Side-chain chemistry of a nanobody interface with a gp18 domain protein

A surface rich in loops and acidic residues poses an awkward chemical problem: a binder must bury the scattered nonpolar groups without stripping water from polar ones that it cannot pair. The target here, a cyanophage baseplate Pam3 plug gp18 domain-containing protein from Bacillales, presented such a surface to a 112-residue nanobody. All structures and effects on binding were computational judgments of a predicted interface, and none was measured.

Target sequence: MGRVIEIKKNMIPYRFEIVLCSELFSFLVDYNAVSDSFSVDLYKDQELIVSGEQLVYGSPLFADFSDTRLPSVDLIPCDEANNETVVTWSNLSESVFLFVVEKDGAL

Starting nanobody: EVQLVESGGGLVQAGGSLRLSCVASGITLGYFIYAWYRQPPGNERDWVATIVRGLTRYADSVKGRFTVSRDNAKNTLYLQMNSLEPEDTATYYCWDFLNEIWGQGTLVTVSS

In silico complex, binder last:
């Protein structure tokens, strides 16, 4: 099974650091109760790269950005049981997780 | 043993259309999560589309031109590519989230 990133939703808003592709990144996670949606800000070397990226079920984070500072993995919110279609407060970190897709997966 | 086999790639002129197939073996496709990726020459693989049950998601660069679908009777995923541009030149792969496997890829070359 591939690597997943667990969002600790009960700590939101919060920041965590993680190594992706041998590089250190920092995520600031937030939640909007009006729209029942999650967002992340991505930092590298204390520099904000992407602000307000929404977690969308089945879509990689940062998919429409071409910044070379972005990690060379895709982070895709989805569930193993294939029972969900949206990311919500109730399902994040329960059934829906950020799946890591290594783009060099040919090896 | 689960395998994914892509086919349908080839040389096509800009503005043309092509339909790629991804045939699964060793498993019935069902409602598992699948994605299409593409790897342009000299670059990393880029996400193209995701299909979950009947829900689809597309990269902005292909929205309105590409359509992903599945035919469970044929155990096959499809990628219909219309209005092809030279920038669409890449090796196209399908990805199975549950089994974490890639296909071997099929090359699409779009000439101007």
């Amino acid at each position: 099974m591939g690597r997943v990133i667990e969002i600790k939703k009960n700590m939101i808003p919060y920041r965590f650091e993680i190594v992706l592709c041998s590089e250190l990144f920092s995520f600031l996670v937030d939640y909007n109760a009006v729209s029942d949606s999650f967002s992340v800000d991505l930092y590298k070397d204390q520099e904000l790269i992407v602000s307000g990226e929404q977690l969308v079920y089945g879509s990689p984070l940062f998919a429409d950005f071409s910044d070379t500072r972005l990690p060379s993995v895709d982070l895709i919110p989805c569930d193993e049981a294939n029972n969900e279609t949206v990311v919500t407060w109730s399902n994040l970190s329960e059934s829906v997780f950020l799946f890591v897709v290594e783009k060099d997966g040919a090896l | 043993e689960v395998q994914l086999v892509e086919s349908g790639g080839g040389l096509v002129q800009a503005g043309g259309s092509l339909r790629l197939s991804c045939v699964a073996s060793g498993i019935t496709l069902g409602y598992f999560i699948y994605a299409w990726y593409r790897q342009p020459p000299g670059n990393e693989r880029d996400w193209v589309a995701t299909i979950v049950r009947g829900l689809t998601r597309y990269a902005d660069s292909v929205k309105g031109r590409f359509t992903v679908s599945r035919d469970n009777a044929k155990n096959t995923l499809y990628l219909q590519m219309n209005s092809l541009e030279p920038e669409d030149t890449a090796t196209y792969y399908c990805w199975d989230f549950l089994n974490e496997i890639w296909g071997q890829g099929t090359l699409v070359t779009v000439s101007s």

Residues were numbered sequentially along each chain, without an antibody numbering scheme. Initially, the binder's CDR2 loop lay against target Val56 to Gly58, CDR1 reached target Cys78 and Asn82, and CDR3 met target Ile76 and Val101. From the framework, Tyr37 hydrogen-bonded to target Asp74 and Trp47 rested on target Ser59, Pro60 and Ala63. Each round mutated the best design so far, called the parent.

Round 1 changed arginine 53 to lysine in CDR2 and leucine 98 to lysine in CDR3, which presumably made the binder superior to its parent. Lys53 packed against target Asn82 as arginine had, and Lys98 only grazed target Met1. An extra positive charge may have suited the acidic target, but the contacts offered no clear explanation. Both mutations were kept.

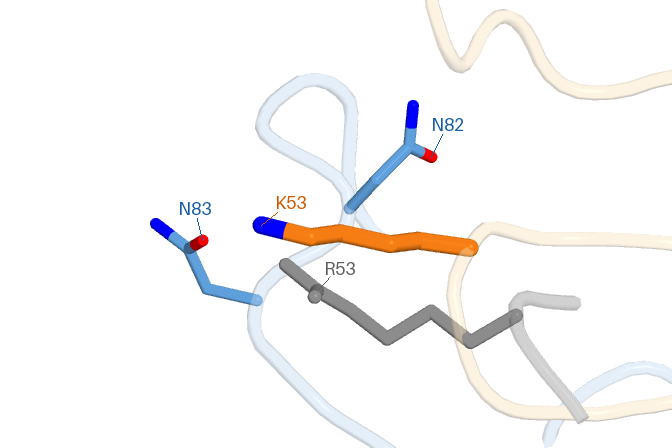
Arginine 53 to lysine near target Asn82 and Asn83, with the old side chain gray, the new one orange and target residues blue. Dashes in these pictures mark polar contacts in a single prediction; only those that persist from model to model count as bonds in the text.

Round 2 introduced phenylalanine 32 to tyrosine in CDR1 and threonine 50 to alanine in CDR2, and binding was predicted to weaken greatly. Tyr32 pressed closer to target Asn82, but Ala50 gave up both the packing on target Gly58 and the hydrogen bond to its backbone. Glycine leaves the main chain accessible, so losing a short hydroxyl-bearing partner was a plausible cost. The parent was retained.

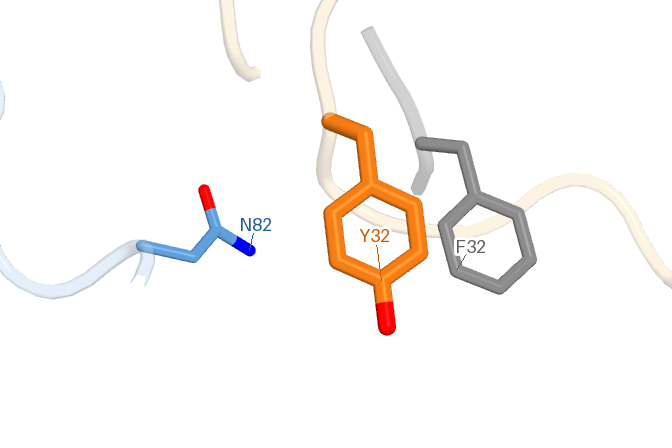
Phenylalanine 32 to tyrosine beside target Asn82, with the old binder laid onto the new pose.

Modeling suggested that in round 3, upon mutation of tyrosine 34 to methionine in CDR1 and asparagine 99 to glutamate in CDR3, the binder gained affinity. Neither position touched the target steadily before or after. Elsewhere, binder Val52 gained contact with target Asn82 and binder Glu100 with target Met1, hinting at an indirect effect on loop placement. This variant became the parent.

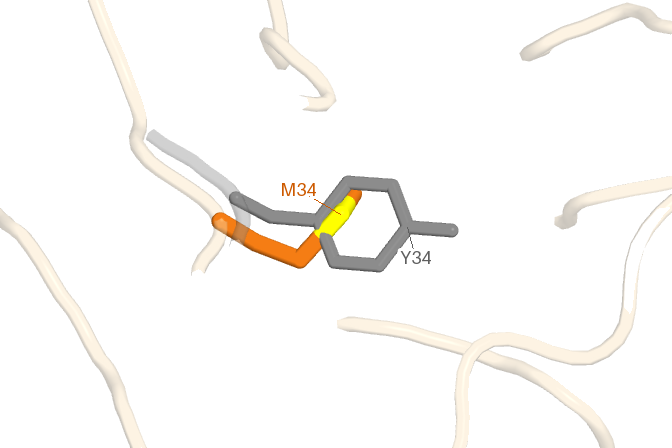
Tyrosine 34 to methionine, with no target residue close enough to be drawn.

With isoleucine 33 to glutamate and valine 52 to isoleucine in place in round 4, predicted binding fell sharply. The original residues had packed on target Cys78 and Asn82, respectively, whereas the variant could not be placed reliably. A carboxylate beside Cys78, near the target's Asp79 and Glu80, may have been unfavorable, although crowding at position 52 could not be excluded. The pair was discarded.

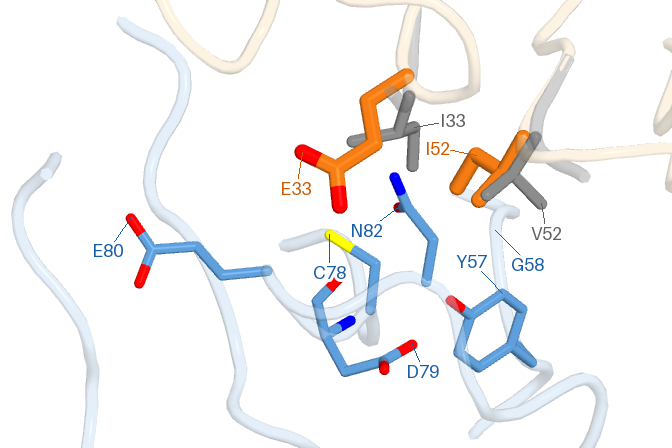
Isoleucine 33 to glutamate and valine 52 to isoleucine, with target Tyr57, Gly58, Cys78, Asp79, Glu80 and Asn82.

Judged against the parent, round 5's tyrosine 31 to asparagine and arginine 57 to asparagine conferred diminished binding in the model. Binder Arg57 had lain across target Val56 and Gly58 and hydrogen-bonded to the backbone of target Tyr57; the shorter asparagine merely brushed this loop. A new backbone hydrogen bond from Asn31 to target Asn82 apparently did not compensate, and neither mutation was kept.

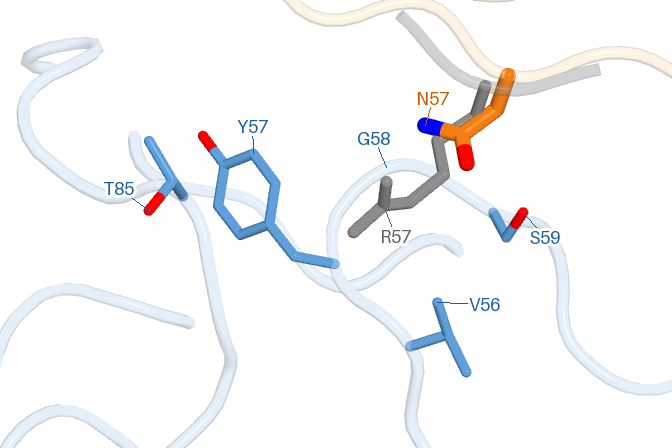
Arginine 57 to asparagine beside target Val56 to Ser59 and Thr85.

The round 6 variant, carrying threonine 50 to lysine and leucine 55 to asparagine, was predicted to bind far less strongly than the parent. No dependable binding arrangement emerged. Lysine was probably too long for threonine's place against target Gly58, and asparagine a poor substitute for the leucine that had covered target Tyr57 and Thr85. The variant was dropped.

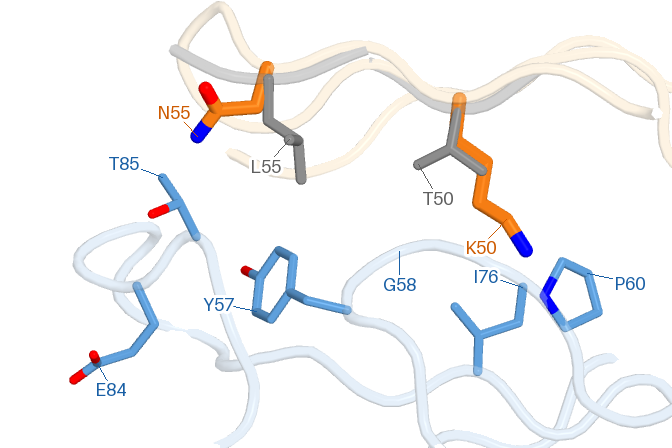
Threonine 50 to lysine and leucine 55 to asparagine, laid onto the earlier pose near target Tyr57, Gly58 and Thr85.

In round 7, isoleucine 33 to tyrosine and phenylalanine 97 to serine presumably made the binder far inferior to the parent, which was retained. Tyr33 exchanged target Cys78 for Gly58 and Ile76, hydrogen-bonding to the Gly58 backbone. Ser97 made no lasting contact where phenylalanine had covered target Ile76 and Val101. The new hydrogen bond seemed a poor return for the nonpolar packing surrendered.

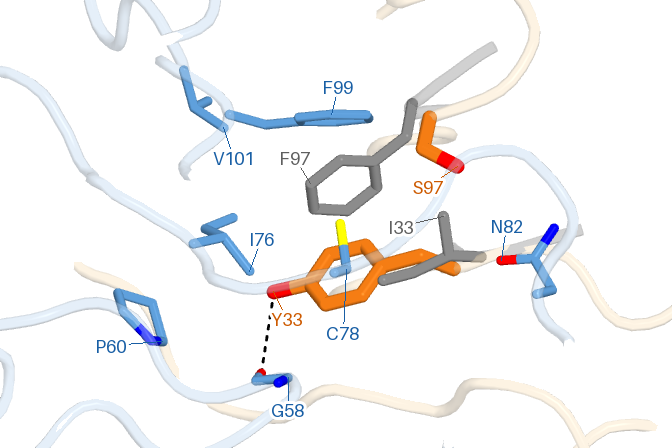
Isoleucine 33 to tyrosine and phenylalanine 97 to serine, with target Gly58, Ile76, Cys78 and Val101.

When phenylalanine 32 to asparagine and arginine 57 to asparagine were introduced in round 8, computed binding weakened markedly. Position 32 lost its packing on target Glu80. Asn57 hydrogen-bonded to target Ser59 and the Tyr57 backbone but no longer packed on Val56 or Gly58, suggesting that polar contacts could not replace arginine's long side chain. The parent stood.

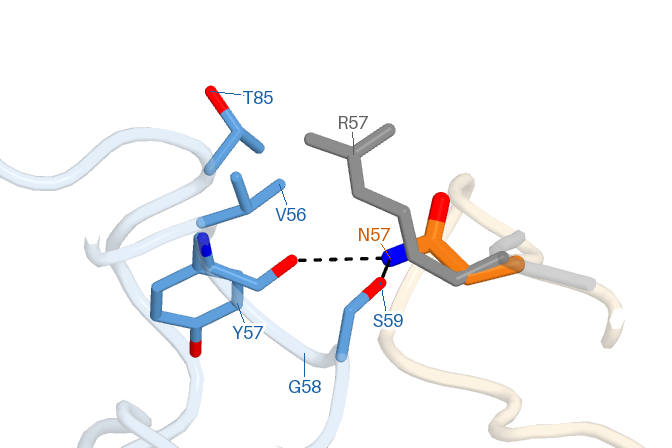
Arginine 57 to asparagine, with target Val56, Tyr57, Gly58, Ser59 and Thr85.

Modeling of round 9 suggested that, upon tyrosine 31 to phenylalanine and threonine 50 to serine, the binder lost much affinity. Phe31 formed a backbone hydrogen bond to target Asn82. Ser50 preserved the hydrogen bond to target Gly58 but not the packing, so threonine's methyl group may have mattered alongside its hydroxyl. Neither mutation was adopted.

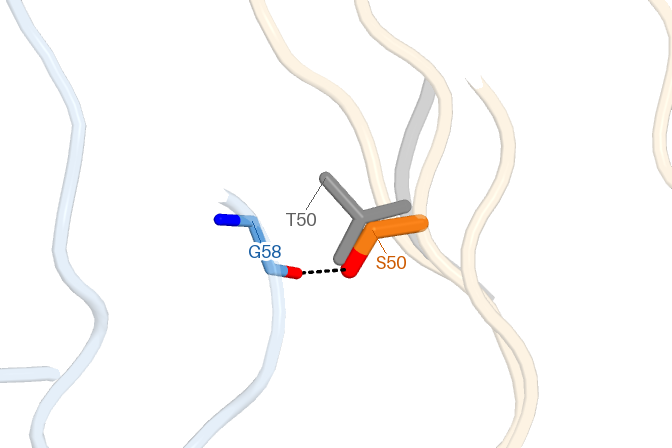
Threonine 50 to serine beside target Gly58.

With tyrosine 31 to histidine and phenylalanine 32 to threonine in round 10, predicted binding stayed about level. His31 gained a backbone hydrogen bond to target Asn82, while Thr32 relinquished target Glu80. Either these effects offset each other or neither original ring contributed much. The parent was unchanged.

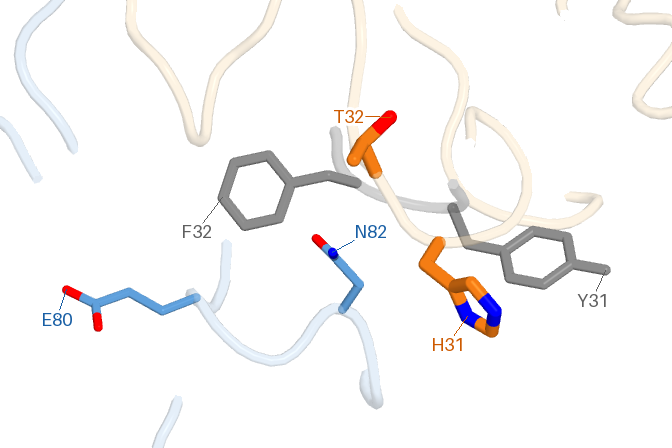
Phenylalanine 32 to threonine and tyrosine 31 to histidine near target Glu80 and Asn82.

Relative to the parent, lysine 53 to glycine and leucine 55 to isoleucine in round 11 conferred greatly diminished predicted binding. Position 53 skimmed target Asn82 in both designs, but Ile55 kept only target Thr85 and lost Tyr57. The salt bridge from binder Glu44 to target Lys103 also disappeared. Isoleucine's earlier branching may have shortened its reach, or glycine may have loosened CDR2. Both were rejected.

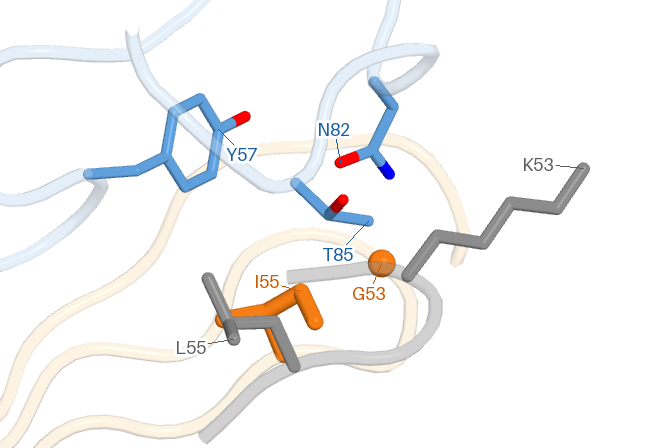
Leucine 55 to isoleucine and lysine 53 to glycine, with target Tyr57, Asn82 and Thr85.

The round 12 variant, with phenylalanine 32 to tyrosine and glutamate 100 to glycine, was expected to bind less strongly than the parent. Tyr32 lost contact with target Glu80. Glu100 had packed on target Met1 and Gly2 and hydrogen-bonded to the Gly2 backbone, all of which glycine forfeited. Releasing the target's amino terminus was a likely cost, and the variant was set aside.

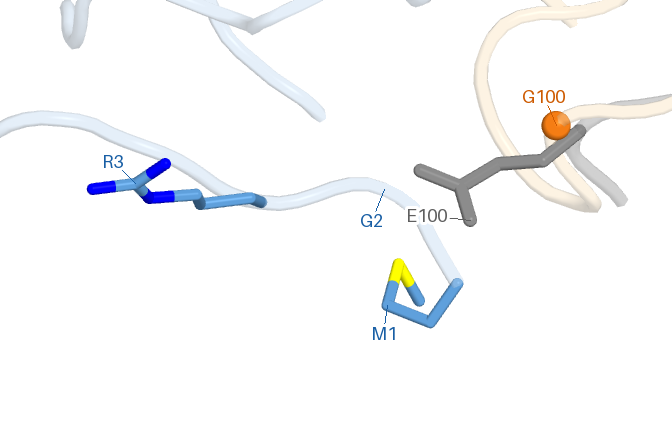
Glutamate 100 to glycine near target Met1, Gly2 and Arg3.

In round 13, methionine 34 to threonine and arginine 57 to asparagine presumably left the binder much inferior to the parent. Position 34 remained out of steady contact. Asn57 held target Gly58 and the Tyr57 backbone but missed Val56, a loss shared by all three Asn57 variants, although each carried a second mutation. The parent was kept.

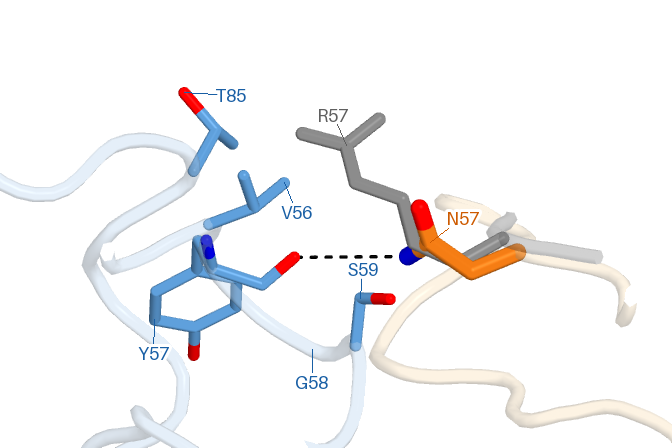
Arginine 57 to asparagine against the target's Val56 to Ser59 loop and Thr85.

On introduction of phenylalanine 32 to asparagine and isoleucine 33 to leucine in round 14, binding was predicted to improve greatly. Asn32 scarcely met target Asn82, while Leu33 kept the packing on target Cys78 and added a backbone hydrogen bond to Asn82. Binder Phe97 left target Ile76 and Val101 for Met1, Cys78, Glu80, Asn82 and Phe99, and binder Arg45 gained a backbone hydrogen bond to target Lys103. Asn32 had also appeared in round 8, which pointed toward leucine or the combination, but neither mutation was isolated. Both were carried forward.

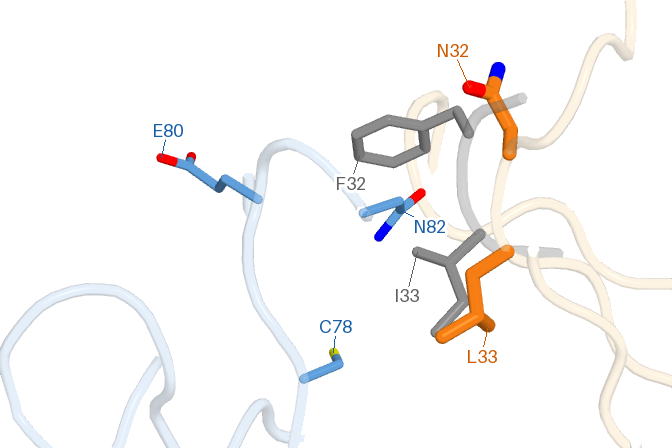
Isoleucine 33 to leucine and phenylalanine 32 to asparagine, with target Cys78, Glu80 and Asn82.

Modeling suggested that round 15's phenylalanine 97 to alanine and lysine 98 to arginine cost the binder affinity. Ala97 retained only a glancing contact with target Met1, and Arg98 stayed peripheral like the lysine before it. A methyl group probably could not fill the space left by the ring. The parent was retained.

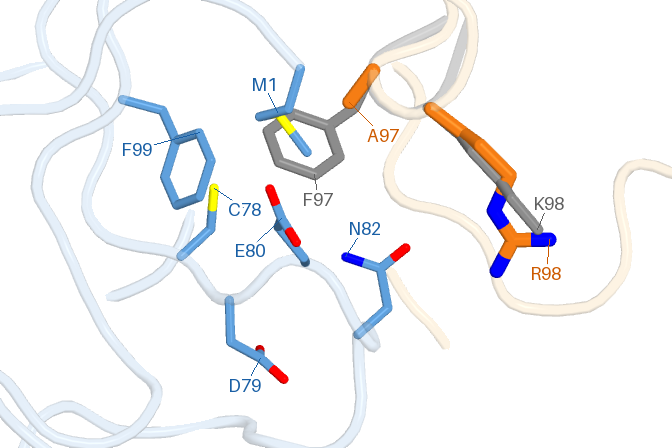
Phenylalanine 97 to alanine and lysine 98 to arginine, with target Met1, Cys78, Glu80, Asn82 and Phe99.

With leucine 33 to valine and phenylalanine 97 to tyrosine in round 16, predicted binding fell steeply. The shorter Val33 lost target Cys78 and the hydrogen bond to Asn82, while Tyr97 occupied the earlier position on target Ile76 and Val101. These conservative changes appeared to undo the packing established in round 14, and they were discarded.

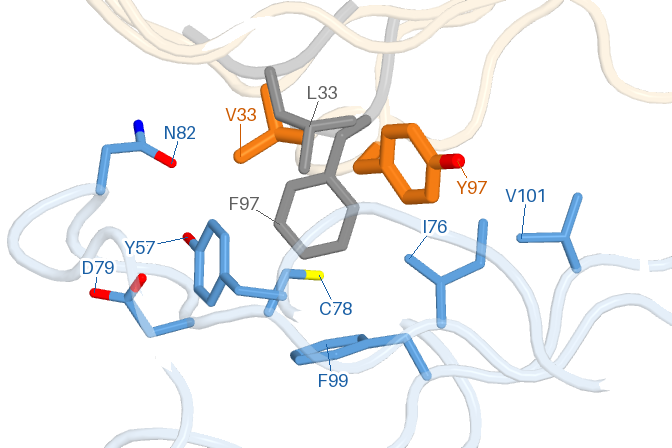
Phenylalanine 97 to tyrosine and leucine 33 to valine, with target Ile76, Cys78, Asn82, Phe99 and Val101.

The best design was therefore that of round 14, which combined Asn32, Leu33, Met34, Lys53, Lys98 and Glu99. Its interface was modeled with confidence, and it was predicted to bind far better than the starting nanobody.

Final sequence: EVQLVESGGGLVQAGGSLRLSCVASGITLGYNLMAWYRQPPGNERDWVATIVKGLTRYADSVKGRFTVSRDNAKNTLYLQMNSLEPEDTATYYCWDFKEEIWGQGTLVTVSS

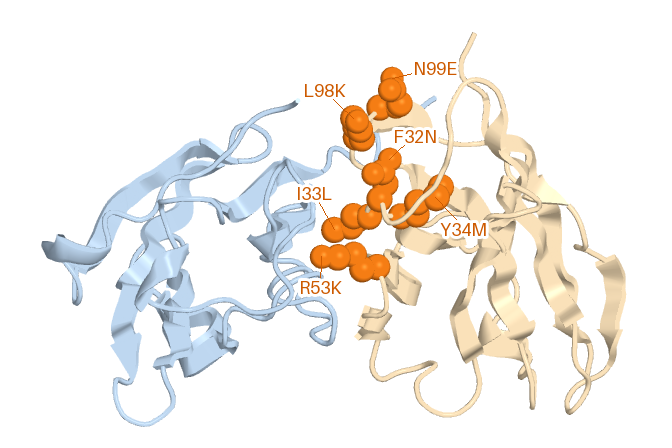
The final complex, with the target pale blue, the binder pale orange and side chains that differ from the start as orange spheres.

Taken together, the predictions favored nonpolar cover of target Cys78 by binder Leu33 and Phe97, with the ring also reaching target Phe99. Along target Val56 to Gly58, they favored a small residue offering both hydroxyl and methyl at binder position 50, leucine at 55 and a long, hydrogen-bonding arginine at 57. Binder Glu100 suited the target's amino terminus, while Tyr37, Trp47 and Trp95 supplied contacts never tested by mutation. Positions 31 and 32 appeared more tolerant. With the caveat that every mutation was tested in a pair, the predictions argued against an acidic, aromatic or shortened residue at 33, any of the tested replacements at 50, 55 or 97, and trading close packing for additional hydrogen bonds.